Student: What is the starting design, and how does it sit?

Tutor: It is a nanobody against a histidine kinase from the Bacteroidota/Chlorobiota group. All structures and binding changes here come from computation, with nothing measured.

Target: MASLGELTAGIAHEIQNPLNFVNNFSEVSNELLGEMNDELSKGNHDEAKQIAGDVKQNLEKILHHGKRADGIVKSMLQHSRSSSGQKELTDINTLVDEYLKLAYHGLRAKDKSFNAKFETSFDSNAGKINVVPQNIGRVILNLINNAFYAVSEKQKAEGLTPDAENYEPTVTVSTQKTNSGIEIKVADNGSGIPQKVLEKIFQPFFTTKPTGLGTGLGLSLSYDIVKALGGELKVETKEGEGSVFIISLSLIDTV

Starting nanobody: QVQLVESGGGLVQAGGSLRLSCAASRRSIRHHPTAWFRQAPGKEREFVAKINWKDGSTTYGDSVKGRFTISRDKGKNTVYLQMDSLKPEDTAVYYCAAAPGYKAGPSEEEYEYWGQGTQVTVSS

In silico complex, binder last:
């Protein structure tokens, strides 16, 4: 776990970056508006229109980076809230099933072209585990959303190939009782995670998603929540074939 | 919208020279410090050089000081990278980039606009 000082500096830097973009584009836009007024005074209407287009593009960048900063703040607030919950004996199969359906229906509602499917394999003997339901639920939701994103991205990429009909984007969620506790697995048949970035995926602010679609805090928050419960979050992956994220939780209560 | 297009890459023998060009689509580029970065196979992207359009001030990465020269032509909205005394270690994809405002350092995260890159290969 990174030191508190290093994490705090990383968070500050990640917020400061999008705010610097907002400030910089705003300053340039003010100067461009001055140039636009000068061109209008000279009667150069075509050049003034082009400068207005540049200002419009700057405003779109400002909005984009403002949303980045907002996303970071929201993720930090969720992380802070998740550390305050109380452990309860929780039916893991029920919780996982609820969050899987929430993720699936939420993604389908946002995107009519979303056509990934899910499969489940729940161990009826998994029983109950002493967890903070809201915190483990957020971990499960994040892993499932990442899995659906991965298969959707692979489908888009392979839709330009002769074999597009052969790919069926699928997320599989399973639970299994083990000798020491329970495992929850979220598997996808997406493109997997390249070896070169595998060590970074749990770092704060690391993301492979386009700017504005991810804050890079989901997996780092998930890692911290699972560790705080005394568990382990790990990944098994093969580039081109998909990934399996594995949550291991202990049945042994600690004092 | 500012678009950056690199050109001038190619194959050259060690000790040789190349000149890269980065053409900007809009005169508004002059509000955006412009830089070259490079990425060799299997390595992270590395800062090469930066120029400020207004005063012409330049900054160079340590590995290229004395061998590379960055310059600008305001009339053509173009930034150049003159690369002399080329070494096999200079083999990389070279990217043109521009920062959103009047200040920028050598970190790639400070740059908003990026070209597609041009390949430079230096053979021994």
């Amino acid at each position: 776990m990174a030191s508190l000082g290093e994490l705090t500096a990383g968070i500050a830097h990640e917020i400061q970056n999008p705010l610097n973009f907002v400030n910089n584009f705003s300053e340039v836009s003010n100067e461009l508006l001055g140039e636009m007024n000068d061109e209008l005074s000279k009667g150069n209407h075509d050049e003034a229109k082009q400068i207005a287009g540049d200002v419009k593009q700057n405003l779109e960048k400002i909005l984009h980076h403002g949303k980045r900063a907002d996303g970071i703040v929201k993720s930090m607030l969720q992380h802070s809230r998740s550390s305050s919950g109380q452990k309860e004996l929780t039916d893991i199969n029920t919780l996982v099933d609820e969050y899987l359906k929430l993720a699936y229906h939420g993604l389908r509602a946002k995107d009519k072209s979303f056509n990934a499917k899910f499969e489940t394999s729940f161990d009826s003997n998994a029983g109950k585990i002493n967890v903070v339901p809201q915190n483990i639920g957020r971990v499960i939701l994040n892993l499932i959303n990442n899995a659906f994103y991965a298969v959707s991205e692979k489908q888009k990429a392979e839709g330009l190939t002769p074999d597009a009909e052969n790919y069926e984007p699928t997320v599989t969620v399973s639970t299994q009782k083990t000798n020491s506790g329970i495992e929850i697995k979220v598997a996808d048949n997406g493109s997997g995670i390249p070896q070169k970035v595998l060590e970074k995926i749990f770092q704060p602010f690391f993301t492979t998603k386009p700017t504005g679609l991810g804050t890079g805090l989901g997996l780092s928050l998930s890692y911290d929540i699972v560790k705080a419960l005394g568990g382990e979050l790990k990944v098994e992956t093969k580039e081109g074939e998909g990934s399996v994220f594995i949550i291991s939780l202990s049945l042994i209560d600690t004092v | 919208q500012v678009q950056l297009v690199e050109s001038g890459g190619g194959l050259v023998q060690a000790g040789g020279s190349l000149r890269l060009s980065c053409a900007a689509s809009r005169r508004s580029i002059r509000h955006h410090p412009t830089a070259w970065f490079r990425q060799a196979p299997g390595k992270e992207r590395e800062f090469v050089a930066k120029i400020n359009w207004k005063d012409g001030s330049t900054t160079y990465g340590d590995s290229v000081k004395g061998r590379f020269t960055i310059s600008r032509d305001k009339g053509k909205n173009t930034v150049y990278l003159q690369m002399d005394s080329l070494k096999p270690e200079d083999t990389a994809v070279y990217y043109c980039a521009a920062a959103p405002g009047y200040k920028a350092g050598p970190s790639e995260e400070e740059y908003e606009y990026w070209g597609q890159g041009t390949q430079v290969t230096v053979s021994s």

Numbering runs sequentially along each chain. The nanobody lies against target helices, with CDR3 covering the target's Phe21 and Phe25 and reaching Lys61. CDR1 faces the acidic target residues Glu35, Glu39, Glu47 and Asp54.

Student: What do P100L and E109K do in CDR3?

Tutor: They bring a predicted loss. The binder's Pro100 packs against target Phe21, Asn24 and Phe25, and Glu109 makes a backbone hydrogen bond to target Asn17. The variant has no reliable pose to explain the loss, so the start remains the incumbent, our running best.

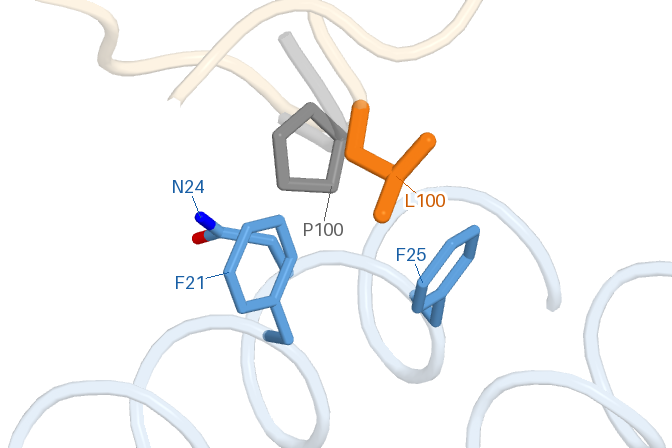
P100L beside target Phe21, Asn24 and Phe25, with the old side chain gray, the new orange and target residues blue. Each close-up shows one of several predicted models, with close polar atoms joined by dashes; only those that persist from model to model count as bonds in the text.

Student: And R27K, K54Y and Y113L?

Tutor: This variant is less likely to bind, by the model. The binder's Arg27 pairs with target Glu39 and Glu47, Lys54 in CDR2 with Glu31, and Tyr113 rests on Phe25 and Lys61. Losing a charge and an aromatic ring could matter, but the new placement is uncertain.

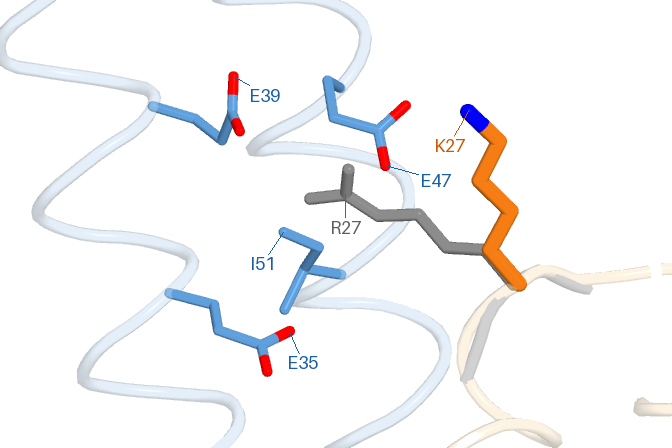
R27K overlaid on the earlier pose, near target Glu35, Glu39 and Glu47.

Student: What about R26P with P100L?

Tutor: A predicted loss, with no dependable pose. Proline cannot reproduce the binder's Arg26 salt bridge to target Asp54, though leucine at 100 may also be responsible.

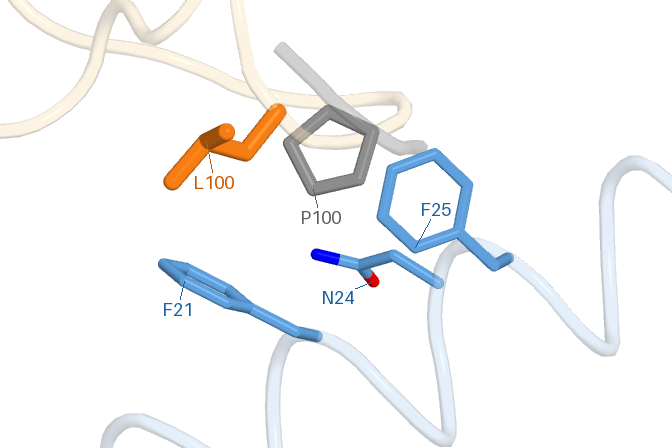
P100L with target Phe21, Asn24 and Phe25.

Student: How do K54E, G101F and Y111F fare?

Tutor: The model makes binding less likely and settles on no pose. The binder's Glu54 might repel target Glu31, and phenylalanine may crowd the spot where Gly101 grazes target Asn24 and Val28. The binder's Tyr111 only brushes target Phe21.

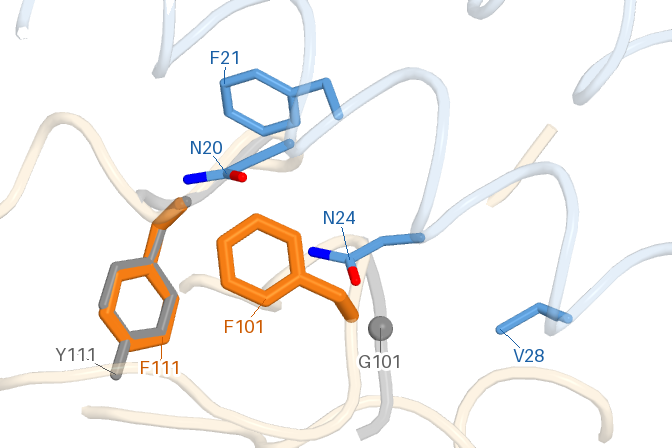
G101F and Y111F overlaid on the earlier pose, near target Phe21, Asn24 and Val28.

Student: Suppose G101A accompanies E109K?

Tutor: The pair gives a predicted loss. Alanine adds just a methyl group, and lysine could in principle keep the backbone bond to target Asn17. Without a trustworthy pose, the cause stays open.

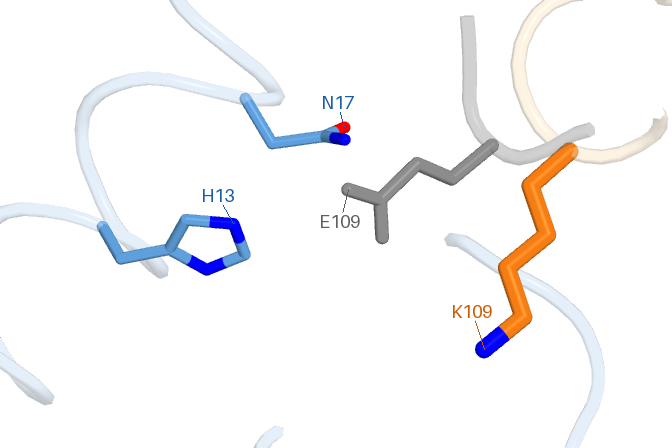
E109K near target His13 and Asn17.

Student: And R27D, G101P and E109Q?

Tutor: Binding becomes less likely, by the model, and the pose is unresolved. Aspartate at binder position 27 would face target Glu39 and Glu47 with their own charge, while proline could distort CDR3.

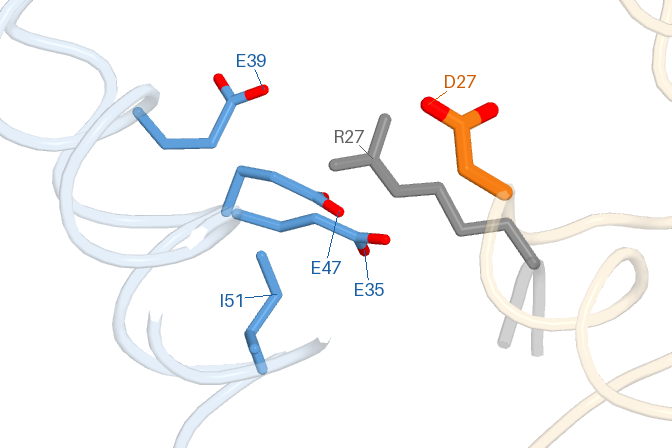
R27D near target Glu35, Glu39 and Glu47.

Student: What happens with P100T and Y111R?

Tutor: Predicted binding is about level, so the incumbent stays. The binder's Thr100 still packs on target Phe21 and Phe25 and hydrogen-bonds to Asn24, while Arg111 finds no steady partner. The binder gains a salt bridge to target Glu35 but loses its bond to Asn17, perhaps an even trade.

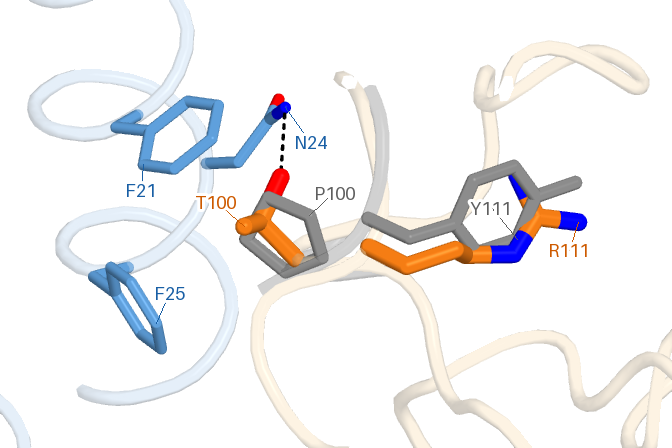
P100T and Y111R with target Phe21, Asn24 and Phe25.

Student: What of H31R with Y102S?

Tutor: The result is a predicted loss. The binder's His31 and Tyr102 both pack on target Val28, hydrogen-bonding to Glu35 and Glu31 respectively. Changing both may loosen that patch, but no credible pose confirms it.

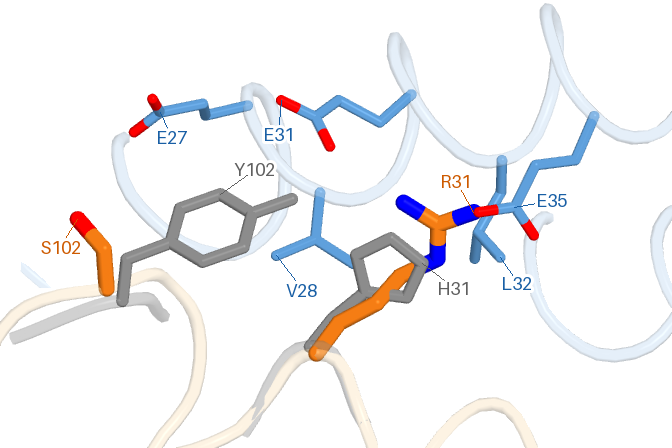
H31R and Y102S overlaid on the earlier pose, near target Val28, Glu31 and Glu35.

Student: And S28D with H32F, in CDR1?

Tutor: A predicted gain, making this the incumbent. The binder's Phe32 packs on target Phe25 and Val28, as histidine did. Asp28 touches target Leu32 but gives up serine's hydrogen bond to Asp54 and sits near that like charge. The pose shifts, adding hydrogen bonds from binder Arg26 to target Gln57 and from Pro100's backbone to Asn24, so neither change earns the credit alone.

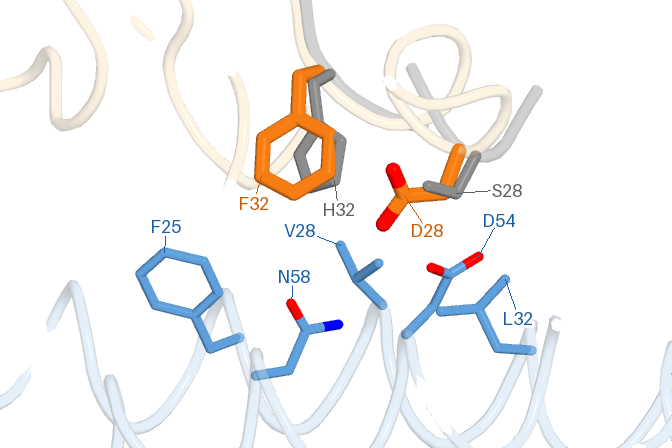
S28D and H32F among target Phe25, Val28, Leu32 and Asp54.

Student: What do R27K, F32H and P33I do?

Tutor: This variant is more likely to bind, by the model, and becomes the incumbent. The binder's Lys27 keeps the salt bridge to target Glu47, but neither the restored His32 nor Ile33 touches the target steadily. The contacts don't explain the gain; removing proline might let CDR1 settle differently.

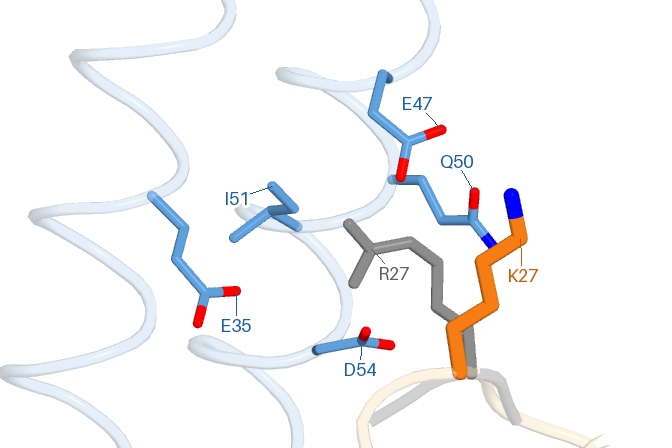
R27K near target Glu35, Glu47 and Asp54.

Student: How about T34S, Y102S and E110D?

Tutor: The prediction hardly moves, and they are not kept. The binder's Ser102 loses tyrosine's packing and hydrogen bond with target Glu31, but binder Lys54 now pairs with that glutamate, possibly compensating. Binder positions 34 and 110 make little or no contact either way.

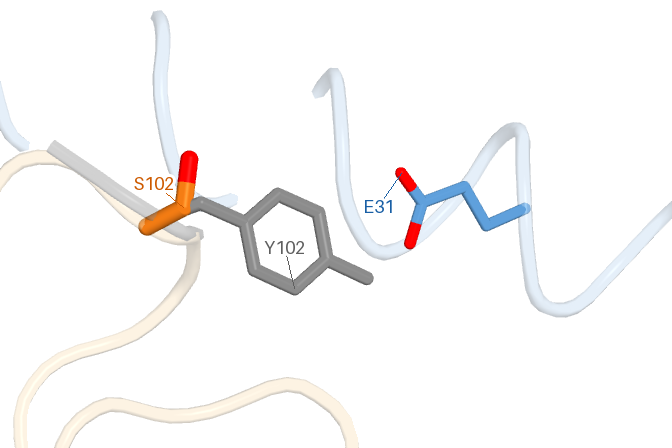
Y102S beside target Glu31.

Student: And H31I, P100L and Y102Q?

Tutor: They produce a large predicted loss, leaving no convincing pose. Isoleucine cannot make the binder's His31 hydrogen bond to target Glu35, and the packing of Pro100 and Tyr102 is at risk simultaneously.

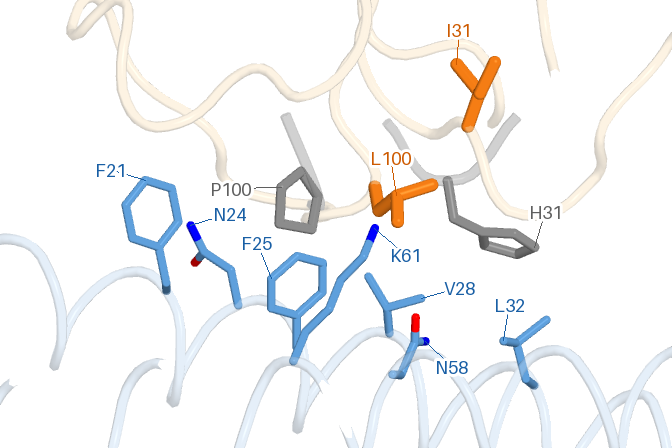
P100L and H31I near target Phe21, Phe25, Val28 and Leu32.

Student: What about E112R with Y113D?

Tutor: Binding is far less likely, by the model. The binder's Glu112 packs on target Phe21 and Phe25, pairs with Lys61 and hydrogen-bonds to His65. Arginine reverses that charge, and aspartate removes the ring beside it. Both look costly, though no firm pose emerges.

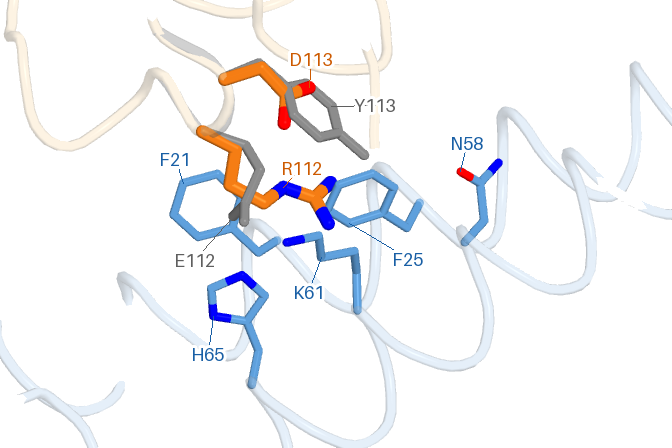
E112R and Y113D overlaid on the earlier pose, near target Phe25, Lys61 and His65.

Student: And D28M with E109T?

Tutor: They yield a predicted gain and are carried into the incumbent. The binder's Met28 packs on target Leu32 and Asp54 without aspartate's like charge, and its greasy side chain plausibly suits the leucine. Thr109 keeps the backbone bond to target Asn17 and adds packing on the target's loop residue Thr211. Either change could contribute.

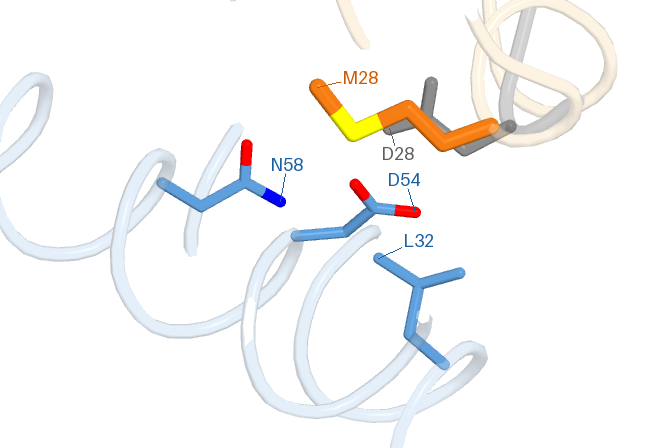
D28M near target Leu32, Asp54 and Asn58.

Student: What comes of H31R and T109S?

Tutor: Essentially no predicted change, so the incumbent stands. The binder's Arg31 turns histidine's hydrogen bonds with target Glu31 and Glu35 into salt bridges, while the smaller Ser109 loses target Thr211. The effects may cancel, or both be small.

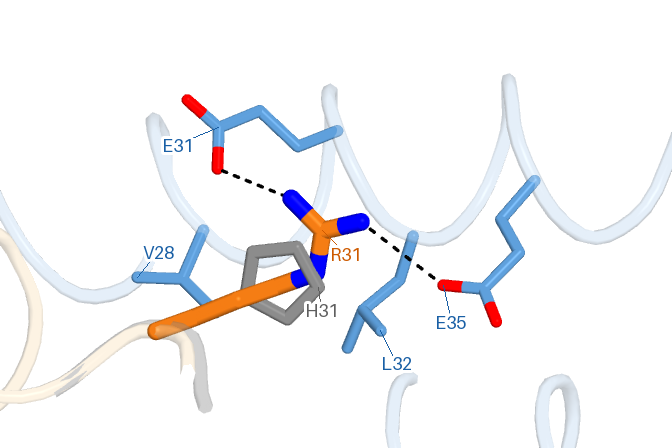
H31R with target Val28, Glu31, Leu32 and Glu35.

Student: And T109I with E112L?

Tutor: The predicted loss is large. The binder's Leu112 still packs on target Phe21 and Phe25 but loses Lys61 and His65, suggesting that packing cannot replace those polar links. Binder Ile109 also loses target Thr211, and Tyr113 slips off Phe25.

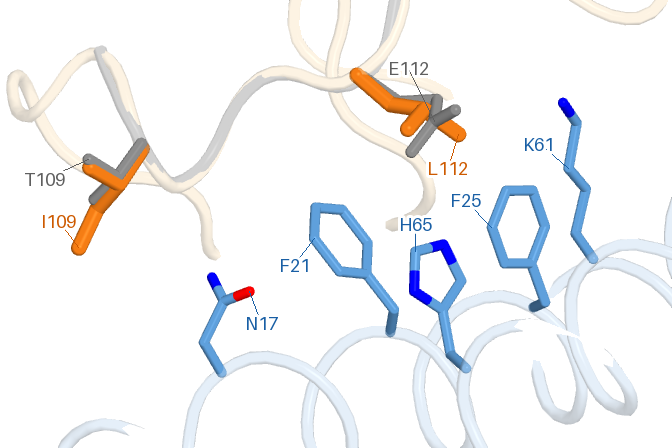
E112L and T109I, with the old binder overlaid on the new pose, near target Asn17, Phe25, Lys61 and His65.

Student: What do R26V and M28G do?

Tutor: They make binding less likely, by the model. The binder's Val26 loses arginine's salt bridge to target Asp54 and its hydrogen bond to the Gln50 backbone. Gly28 has no side chain to cover target Leu32. That end of CDR1 probably loses its grip.

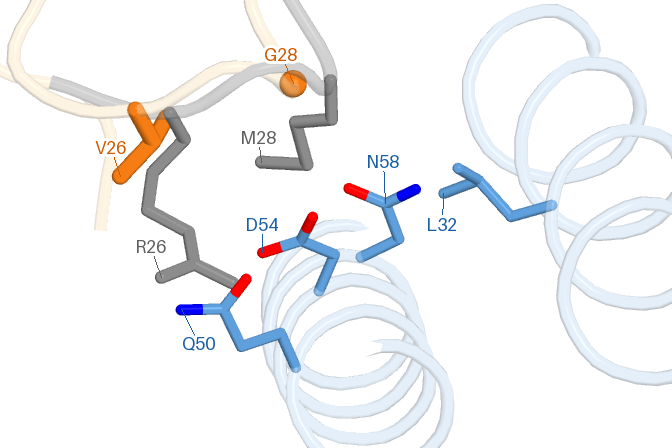
M28G and R26V near target Leu32, Gln50 and Asp54.

Student: Which design comes out best overall?

Tutor: The incumbent formed by D28M and E109T. It differs from the start by R27K, S28M, P33I and E109T and is far more likely to bind, by the model, although confidence in its interface is only moderate.

Final nanobody: QVQLVESGGGLVQAGGSLRLSCAASRKMIRHHITAWFRQAPGKEREFVAKINWKDGSTTYGDSVKGRFTISRDKGKNTVYLQMDSLKPEDTAVYYCAAAPGYKAGPSETEYEYWGQGTQVTVSS

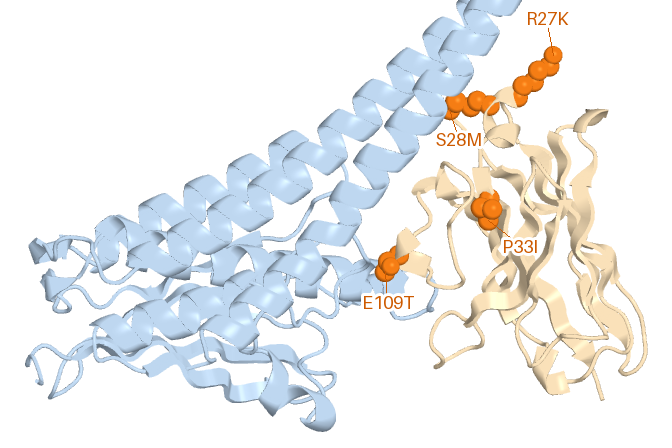
The final complex, with the target pale blue, the binder pale orange and side chains that differ from the start as orange spheres.

Student: So what does this target want from a binder?

Tutor: The predictions favor a CDR3 that covers target Phe21 and Phe25, with compact proline or possibly threonine at binder position 100, aromatic Tyr113, and acidic Glu112 reaching target Lys61 and His65. Threonine at binder 109 suits target Asn17 and Thr211. In CDR1, they favor Arg26 against target Asp54, a positive charge at 27, hydrophobic Met28 on target Leu32, and histidine or arginine at 31 donating hydrogen bonds to target Glu31 and Glu35. The binder's Tyr102 also holds Glu31 but appears replaceable when Lys54 takes over.

The predictions argue against removing the binder's charges at 26 and 112, and against leucine at 100, lysine at 109 or replacing Gly101. Each of those changes came with others, so the individual blame remains an inference.